Nanobody designs against a type 1 pilus tip component

The target, a type 1 pilus tip component from Gammaproteobacteria: MTSNLIKNMLADWEQKSTNAKEQVSTSIVLNKADLIKVDALAESYQLPAADLLANLINTALREVEVQIPYVAGTRVIRTEEGDPIYEDIGRTPGYLAAKARLKSGS

The starting nanobody, numbered sequentially along its chain: QVQLVESGGSLVQPGGSLRLSCAASGRTFYIKAMGWFRQAPGKEREFVAAILLPRPITNYADSAKGRFTLSRDNTKNTVYLQMNSLKPDDTAVYYCAADDDLTVSSSESDYDYWGQGTQVTVSS

Predicted starting complex, target first:
């Protein structure tokens, strides 16, 4: 499943697309070896390295959202096709709440 | 490409119930959120409800809480909106929306994929 996200990202790069949306500048510190890989990919695909790096980060974040574990609590919150659905007591509710607060500003 | 197809819109009497369906097809691997918006004649489109596909998290507009229930198909990329205690004010075209981010936002600008809509009419 994770290979589908990367495969589609590489297909977008062949079409010169990184799907940029609303962007802001920030500073980060990277391992030198990772930056060399980013610059080499940018040269190979003929894309700006900054656009490629931003797209890599976006793709990784999409995978993180898939991989955060569902942790079933004891409270049934609804029924779907006859099956009880339990409250998620893992990290997803807190992540969503934090994301919503940050999107609306302070 | 993702395509969303709504079904189940109908004419119902006040106090009645109706179940809407939205089926996603195409590159659905990335879809993490689905929801419903509605637009009455002469009004702006407004949020009704949204649900995550990989997690059991929902968001309902105040006008929907207690009357509408959003649920998922276990094995398909389909969501259902069960609408109970329908009122004339619920008359609208109901649009299915979806997105590839993990979100249950009430903002229509946060959803990239849209269906063509299904008409719900609550006749007094």
């Amino acid at each position: 499943m994770t290979s589908n996200l990367i495969k589609n990202m590489l297909a977008d790069w062949e079409q010169k697309s990184t799907n940029a949306k609303e962007q802001v500048s920030t500073s980060i510190v990277l391992n030198k070896a990772d930056l060399i890989k980013v610059d080499a990919l940018a040269e190979s695909y003929q894309l700006p390295a900054a656009d490629l790096l931003a797209n890599l980060i976006n793709t990784a974040l999409r995978e993180v959202e898939v991989q955060i574990p569902y942790v079933a609590g004891t409270r049934v919150i609804r029924t779907e096709e006859g099956d009880p659905i339990y409250e998620d007591i893992g990290r997803t509710p807190g992540y969503l709440a934090a994301k919503a607060r940050l999107k609306s500003g302070s | 490409q993702v395509q969303l197809v709504e079904s189940g819109g109908s004419l119902v009497q006040p106090g009645g119930s109706l179940r809407l369906s939205c089926a996603a097809s195409g590159r659905t691997f990335y879809i993490k959120a689905m929801g419903w918006f509605r637009q009455a004649p002469g009004k702006e489109r407004e949020f009704v409800a949204a649900i995550l596909l990989p997690r059991p998290i929902t968001n309902y507009a105040d006008s929907a809480k207690g009357r509408f229930t959003l649920s998922r198909d276990n094995t398909k990329n389909t969501v259902y909106l069960q609408m109970n205690s329908l009122k004339p004010d619920d008359t609208a075209v109901y649009y299915c929306a979806a997105d590839d981010d993990l979100t249950v936002s009430s903002s229509e600008s946060d959803y990239d994929y849209w269906g063509q809509g299904t008409q719900v009419t609550v006749s007094s």

Every structure and outcome here reflects a computer model's view of the interface, and none was measured in a lab.

Trial 1. I57→Y, in the binder's CDR2, left predicted binding about the same. The isoleucine had rested against T92, P93 and L96 on a target helix, and the tyrosine kept P93 and L96 but lost T92. This largely nonpolar patch seemed to accept a ring without rewarding the extra bulk. The starting design remained the template.

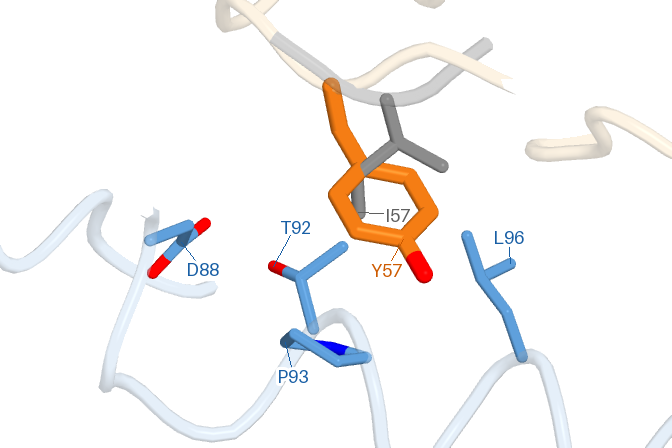
I57→Y beside target D88, T92, P93 and L96, with the old side chain in gray, the new one in orange and the target's residues in blue. Throughout, dashed lines are the polar contacts of just the one model drawn; the text follows the consensus of the predictions, so the two can differ.

Trial 2. With R55→L + D101→L + L102→F, predicted binding was much weaker. In the template, CDR2's R55 had formed a salt bridge with target D88 and hydrogen bonds to T92 and the backbone of V66 and I68, which a leucine side chain cannot do. In CDR3, D101 had sat near the like-charged target E65, while L102 had lain against E65, Y95 and L96. The variant could not be placed reliably on the target, so no single swap could be blamed, and none was kept.

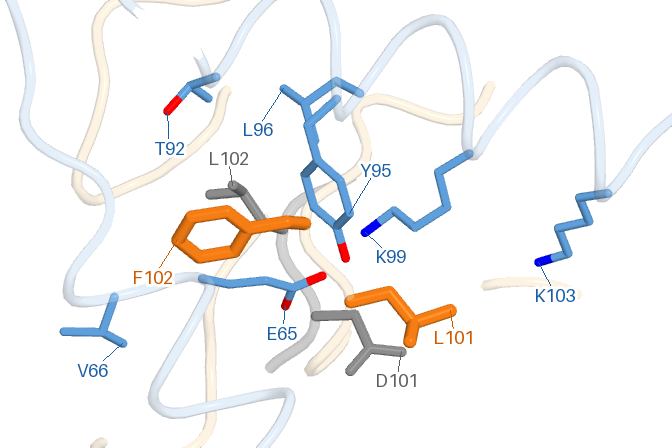
L102→F and D101→L with target E65, V66, T92, Y95, L96, K99 and K103.

Trial 3. K32→L, in CDR1, made predicted binding stronger. The lysine had leaned on target E65 and V66 without forming a salt bridge, and the leucine touched V66 alone. A nonpolar side chain probably suited the valine better than a charge with no partner. Elsewhere, binder R27 gained a salt bridge with target D12, and binder R55 added a hydrogen bond to the backbone of target E65. This design became the template.

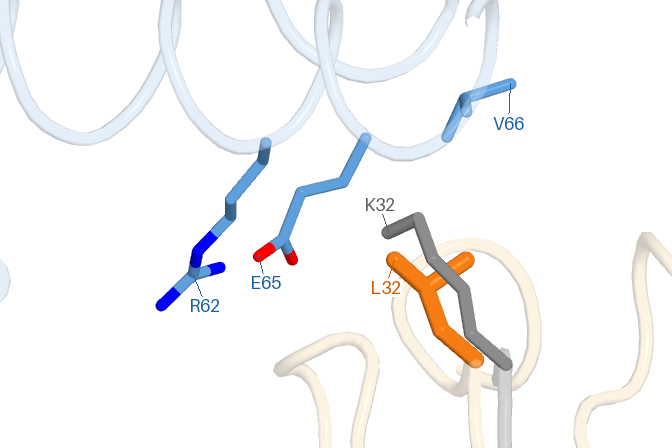
K32→L with target R62, E65 and V66.

Trial 4. Predicted binding weakened with P56→F in CDR2. Both residues pressed against target Y70 and I85, and the phenylalanine added a backbone hydrogen bond to target R78. Next door, however, binder R55 lost its bond to the backbone of target V66, and binder D100 lost a salt bridge with target K21. Proline restricts the backbone and may have held the loop in a useful shape, so that a larger ring was a poor trade. P56 stayed.

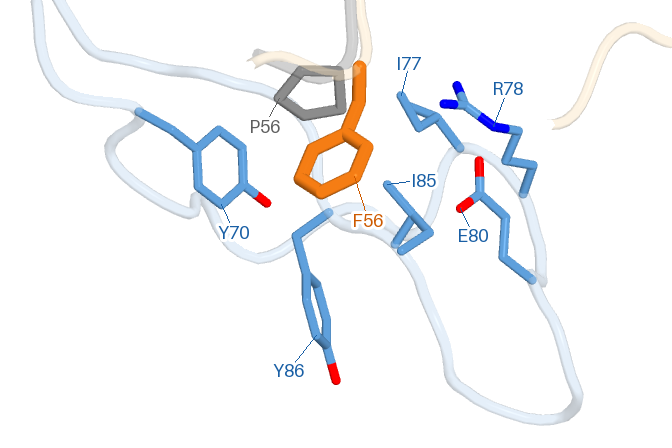
P56→F with target Y70, I77, R78, E80, I85 and Y86.

Trial 5. R55→N + L102→Y was expected to hurt. The asparagine hydrogen-bonded to target D88 and touched T92, but gave up the arginine's bonds to the backbone of E65, V66 and I68. The tyrosine kept the leucine's backbone bond to target K99, lost the one to E65, and exchanged contact with Y95 for T92. The larger ring may have seated CDR3 less well, although the two effects could not be separated. The template was unchanged.

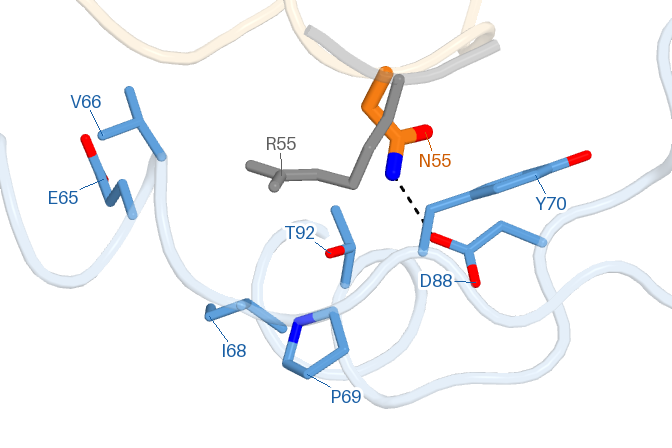
R55→N with target E65, V66, I68, P69, Y70, D88 and T92.

Trial 6. F29→Y + L32→A + L102→F gave far weaker predicted binding. CDR1's F29 had only grazed target N4 and N8, whereas L32 had covered target V66 and L102 had nestled against target E65, Y95 and L96. Shrinking one leucine and enlarging the other could have spoiled both fits, but no dependable complex emerged in which to check this. All three swaps were dropped.

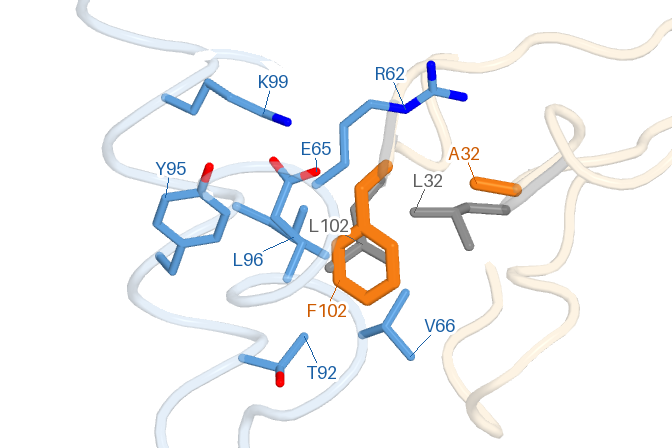
L102→F and L32→A with target R62, E65, V66, T92, Y95, L96 and K99.

Trial 7. F29→M + V104→M + D110→Y was expected to hurt badly. Binder F29 and CDR3's V104 had been at the fringe, brushing target N4 and N8 and target L96 respectively. D110, also in CDR3, had formed a salt bridge with target K103 that tyrosine could not replace. Losing that charge may have contributed, but the variant's position on the target was too uncertain to tell, and the template stood.

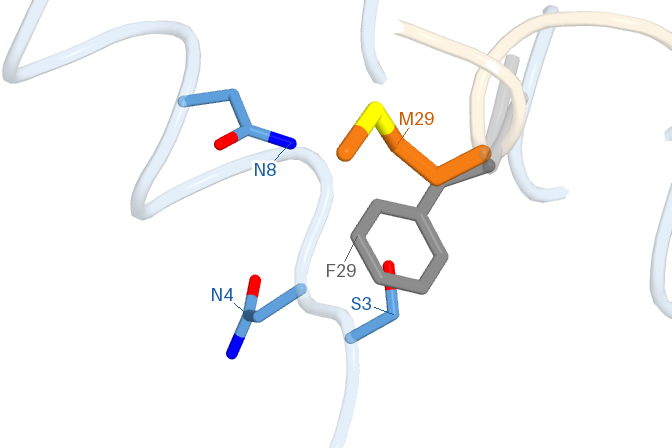
F29→M with target S3, N4 and N8.

Trial 8. Predicted binding grew stronger with R55→S + D101→E. The serine replaced the arginine's broad network with a hydrogen bond to target D88, so that network had evidently been dispensable. The longer glutamate lightly touched target E65 and K99, and the aspartate's close like-charge approach to E65 was gone. Binder R19, in the framework, also gained a salt bridge with target E81, and binder Y30 bonded to the backbone of target N4. Eased repulsion or a small shift of the whole binder might explain the gain. Both swaps entered the template, with neither tested alone.

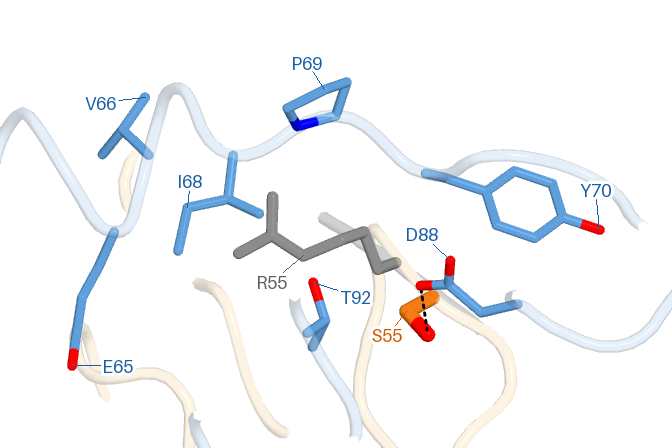
R55→S with target E65, V66, I68, P69, Y70, D88 and T92.

Trial 9. D99→V + D100→E + T103→D, all in CDR3, was expected to help. Binder position 99 had no lasting target contact before or after, and E100 preserved the aspartate's salt bridge with target R62. Binder T103 had only skimmed target L96, whereas D103 formed a salt bridge with target K103. Matching an acid to this lysine-bearing helix was a plausible source of the gain, though it was not isolated. Binder Y30 also reached target V66, while binder E101 moved close to the like-charged target E65. All three swaps were carried forward.

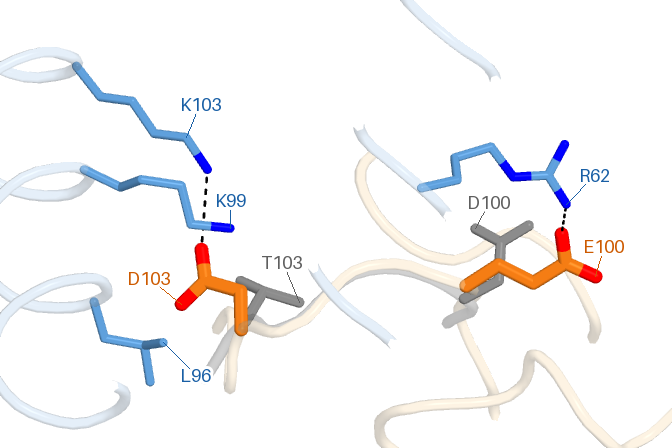
D100→E and T103→D with target R62, L96, K99 and K103.

Trial 10. R27→H + Y30→M + S55→T weakened predicted binding. In CDR1, the histidine lost the arginine's hydrogen bond to target N8. The methionine kept the tyrosine's contact with target L5, but not its contact with V66 or its hydrogen bonds to E63 and the N4 backbone. The threonine retained the bond to target D88 and added packing against Y70, D88 and T92. The CDR1 losses seemed the likelier cause, since methionine cannot reproduce tyrosine's pairing of a ring and a hydroxyl. The swaps were discarded.

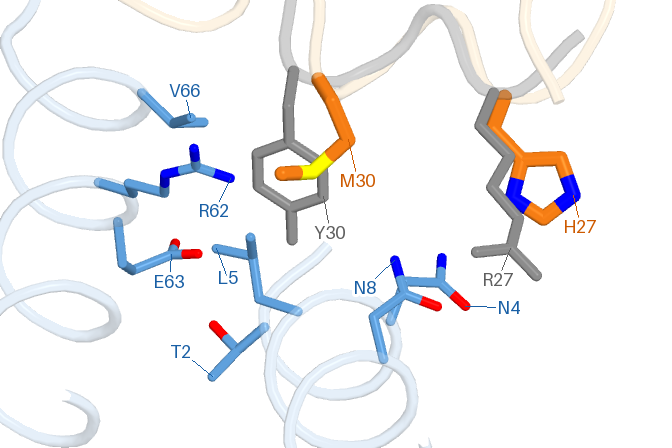
Y30→M and R27→H with target T2, N4, L5, N8, R62, E63 and V66.

Trial 11. For F29→Y + L102→P, predicted binding was weaker. The tyrosine kept the phenylalanine's contacts with target M1 and V66 and added hydrogen bonds to E63 and Q67. The proline still touched target E65 and L96, but lost T92, Y95 and the leucine's backbone bonds to E65 and K99. Proline has no backbone NH to donate, and the damage in CDR3 probably outweighed any benefit in CDR1. Neither swap was adopted.

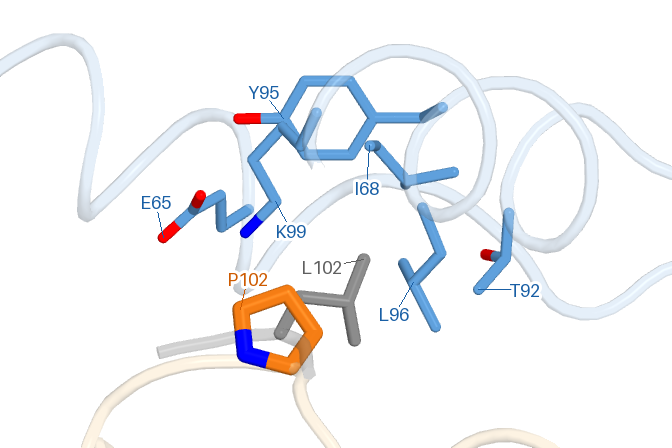
L102→P with target E65, I68, T92, Y95, L96 and K99.

Trial 12. L52→Y, in CDR2, made predicted binding much weaker. The leucine had made only glancing contact with target T92 and L96, and the tyrosine packed against L96. Meanwhile, binder E101 moved away from target E65 and lost its salt bridges with K99 and K103, although binder D110 gained one with K103. The bulky ring may have displaced CDR3, suggesting that a light contact did not mean there was room to fill. L52 was retained.

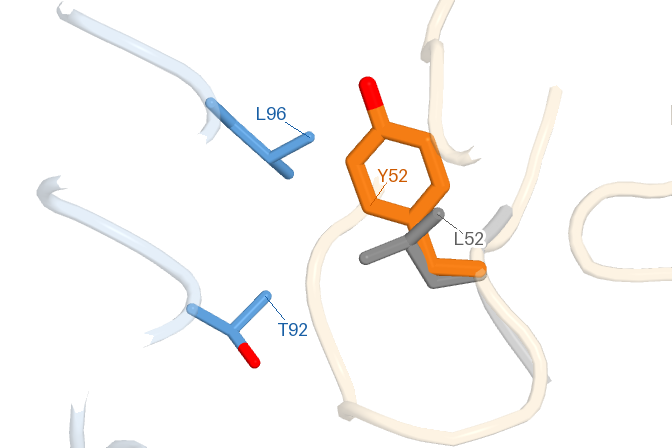
L52→Y with target T92 and L96.

Trial 13. I31→V, in CDR1, made no appreciable difference to predicted binding. Neither side chain engaged the target consistently. Binder R27 lost its bond to target N8 and binder E101 its salt bridge with target K103, suggesting that neither link was essential. The template kept I31.

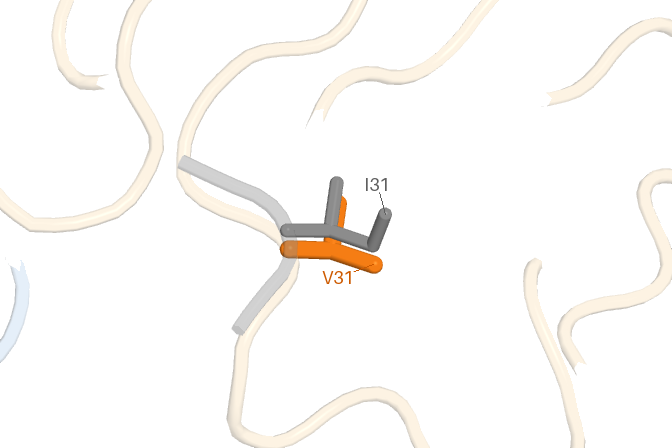
I31→V, with no target residue near enough to be drawn.

Trial 14. Predicted binding held about level with S109→G in CDR3. Serine and glycine both lacked a stable target contact, and any added loop flexibility had no evident cost. Binder R27 again let go of target N8, while binder R72 packed against target E80. The swap was not kept.

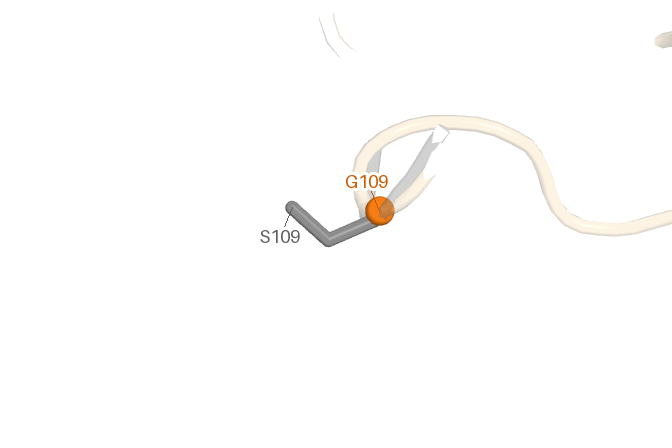
S109→G, with no target residue within drawing range.

Trial 15. S107→D, also in CDR3, was expected neither to help nor to hurt. Like the serine, the aspartate found no regular partner on the target, so an extra negative charge seemed of little use without a basic residue in reach. Binder Y30 lost its bond to the backbone of target N4 with no clear penalty. The template stayed as it was.

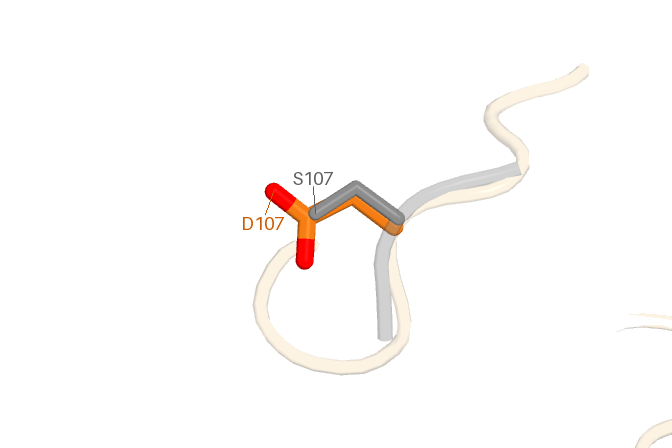
S107→D, with no target residue close enough to show.

Trial 16. F29→N + L52→R + L102→P left predicted binding far weaker. The swaps removed a ring that had rested on target M1 and V66, put a long positive side chain at a position near target T92 and L96, and replaced the leucine whose backbone had bonded to target E65 and K99. Any of these could have been disruptive, but no trustworthy binding arrangement was found to distinguish them. The variant was set aside.

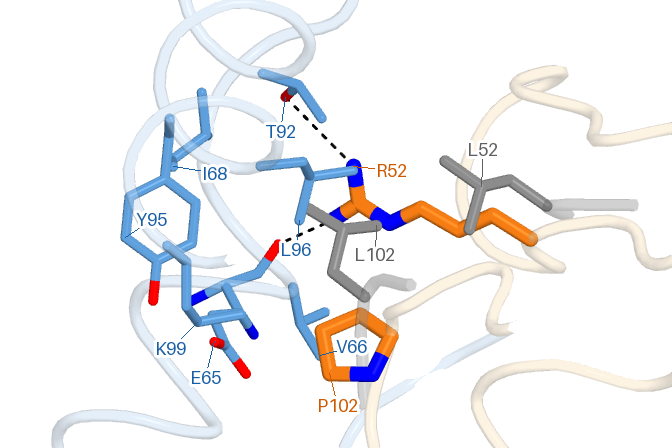
L102→P and L52→R with target E65, V66, I68, T92, Y95, L96 and K99.

The best design came from trial 9 and carried K32→L + R55→S + D99→V + D100→E + D101→E + T103→D. Its predicted binding was much stronger than that of the starting design, with moderate confidence in the modelled interface.

Its sequence: QVQLVESGGSLVQPGGSLRLSCAASGRTFYILAMGWFRQAPGKEREFVAAILLPSPITNYADSAKGRFTLSRDNTKNTVYLQMNSLKPDDTAVYYCAAVEELDVSSSESDYDYWGQGTQVTVSS

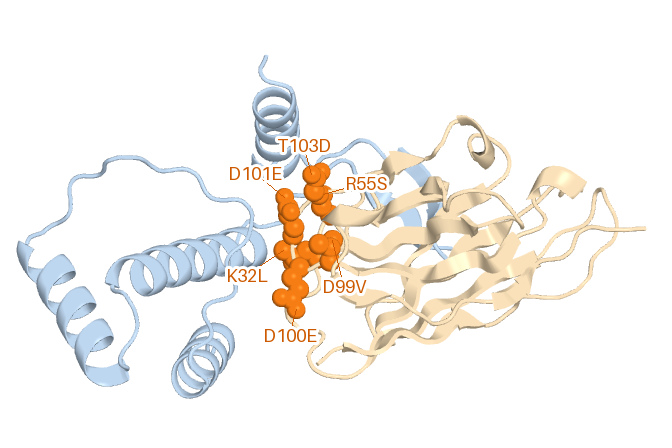
The whole final complex, with the target in pale blue, the binder in pale orange and the side chains that differ from the start as orange spheres.

For this target, the predictions favor nonpolar side chains of moderate size flanked by well-placed acids. Binder L102 sat against target E65, T92, Y95 and L96, with its backbone bonded to E65 and K99, and I57 covered target T92, P93 and L96. Acids at binder positions 100, 101 and 103 met target R62, K99 and K103. In CDR1, the predictions favor leucine over lysine at position 32, beside target V66, with F29 and Y30 covering the same area and Y30 bonding to target E63. In CDR2, they favor proline at 56, against target Y70, I77 and I85, and accommodate a small serine at 55 bonded to target D88. Framework R19 and R72 supplied positive partners for target E81 and E80.

The clearest changes to avoid, each predicted to hurt on its own, are tyrosine at binder position 52 and phenylalanine at 56. Every design with a ring or proline at 102 also had weaker predicted binding, though always alongside other swaps. The swaps tried at 31, 107 and 109, which had no steady hold on the target, brought no predicted gain.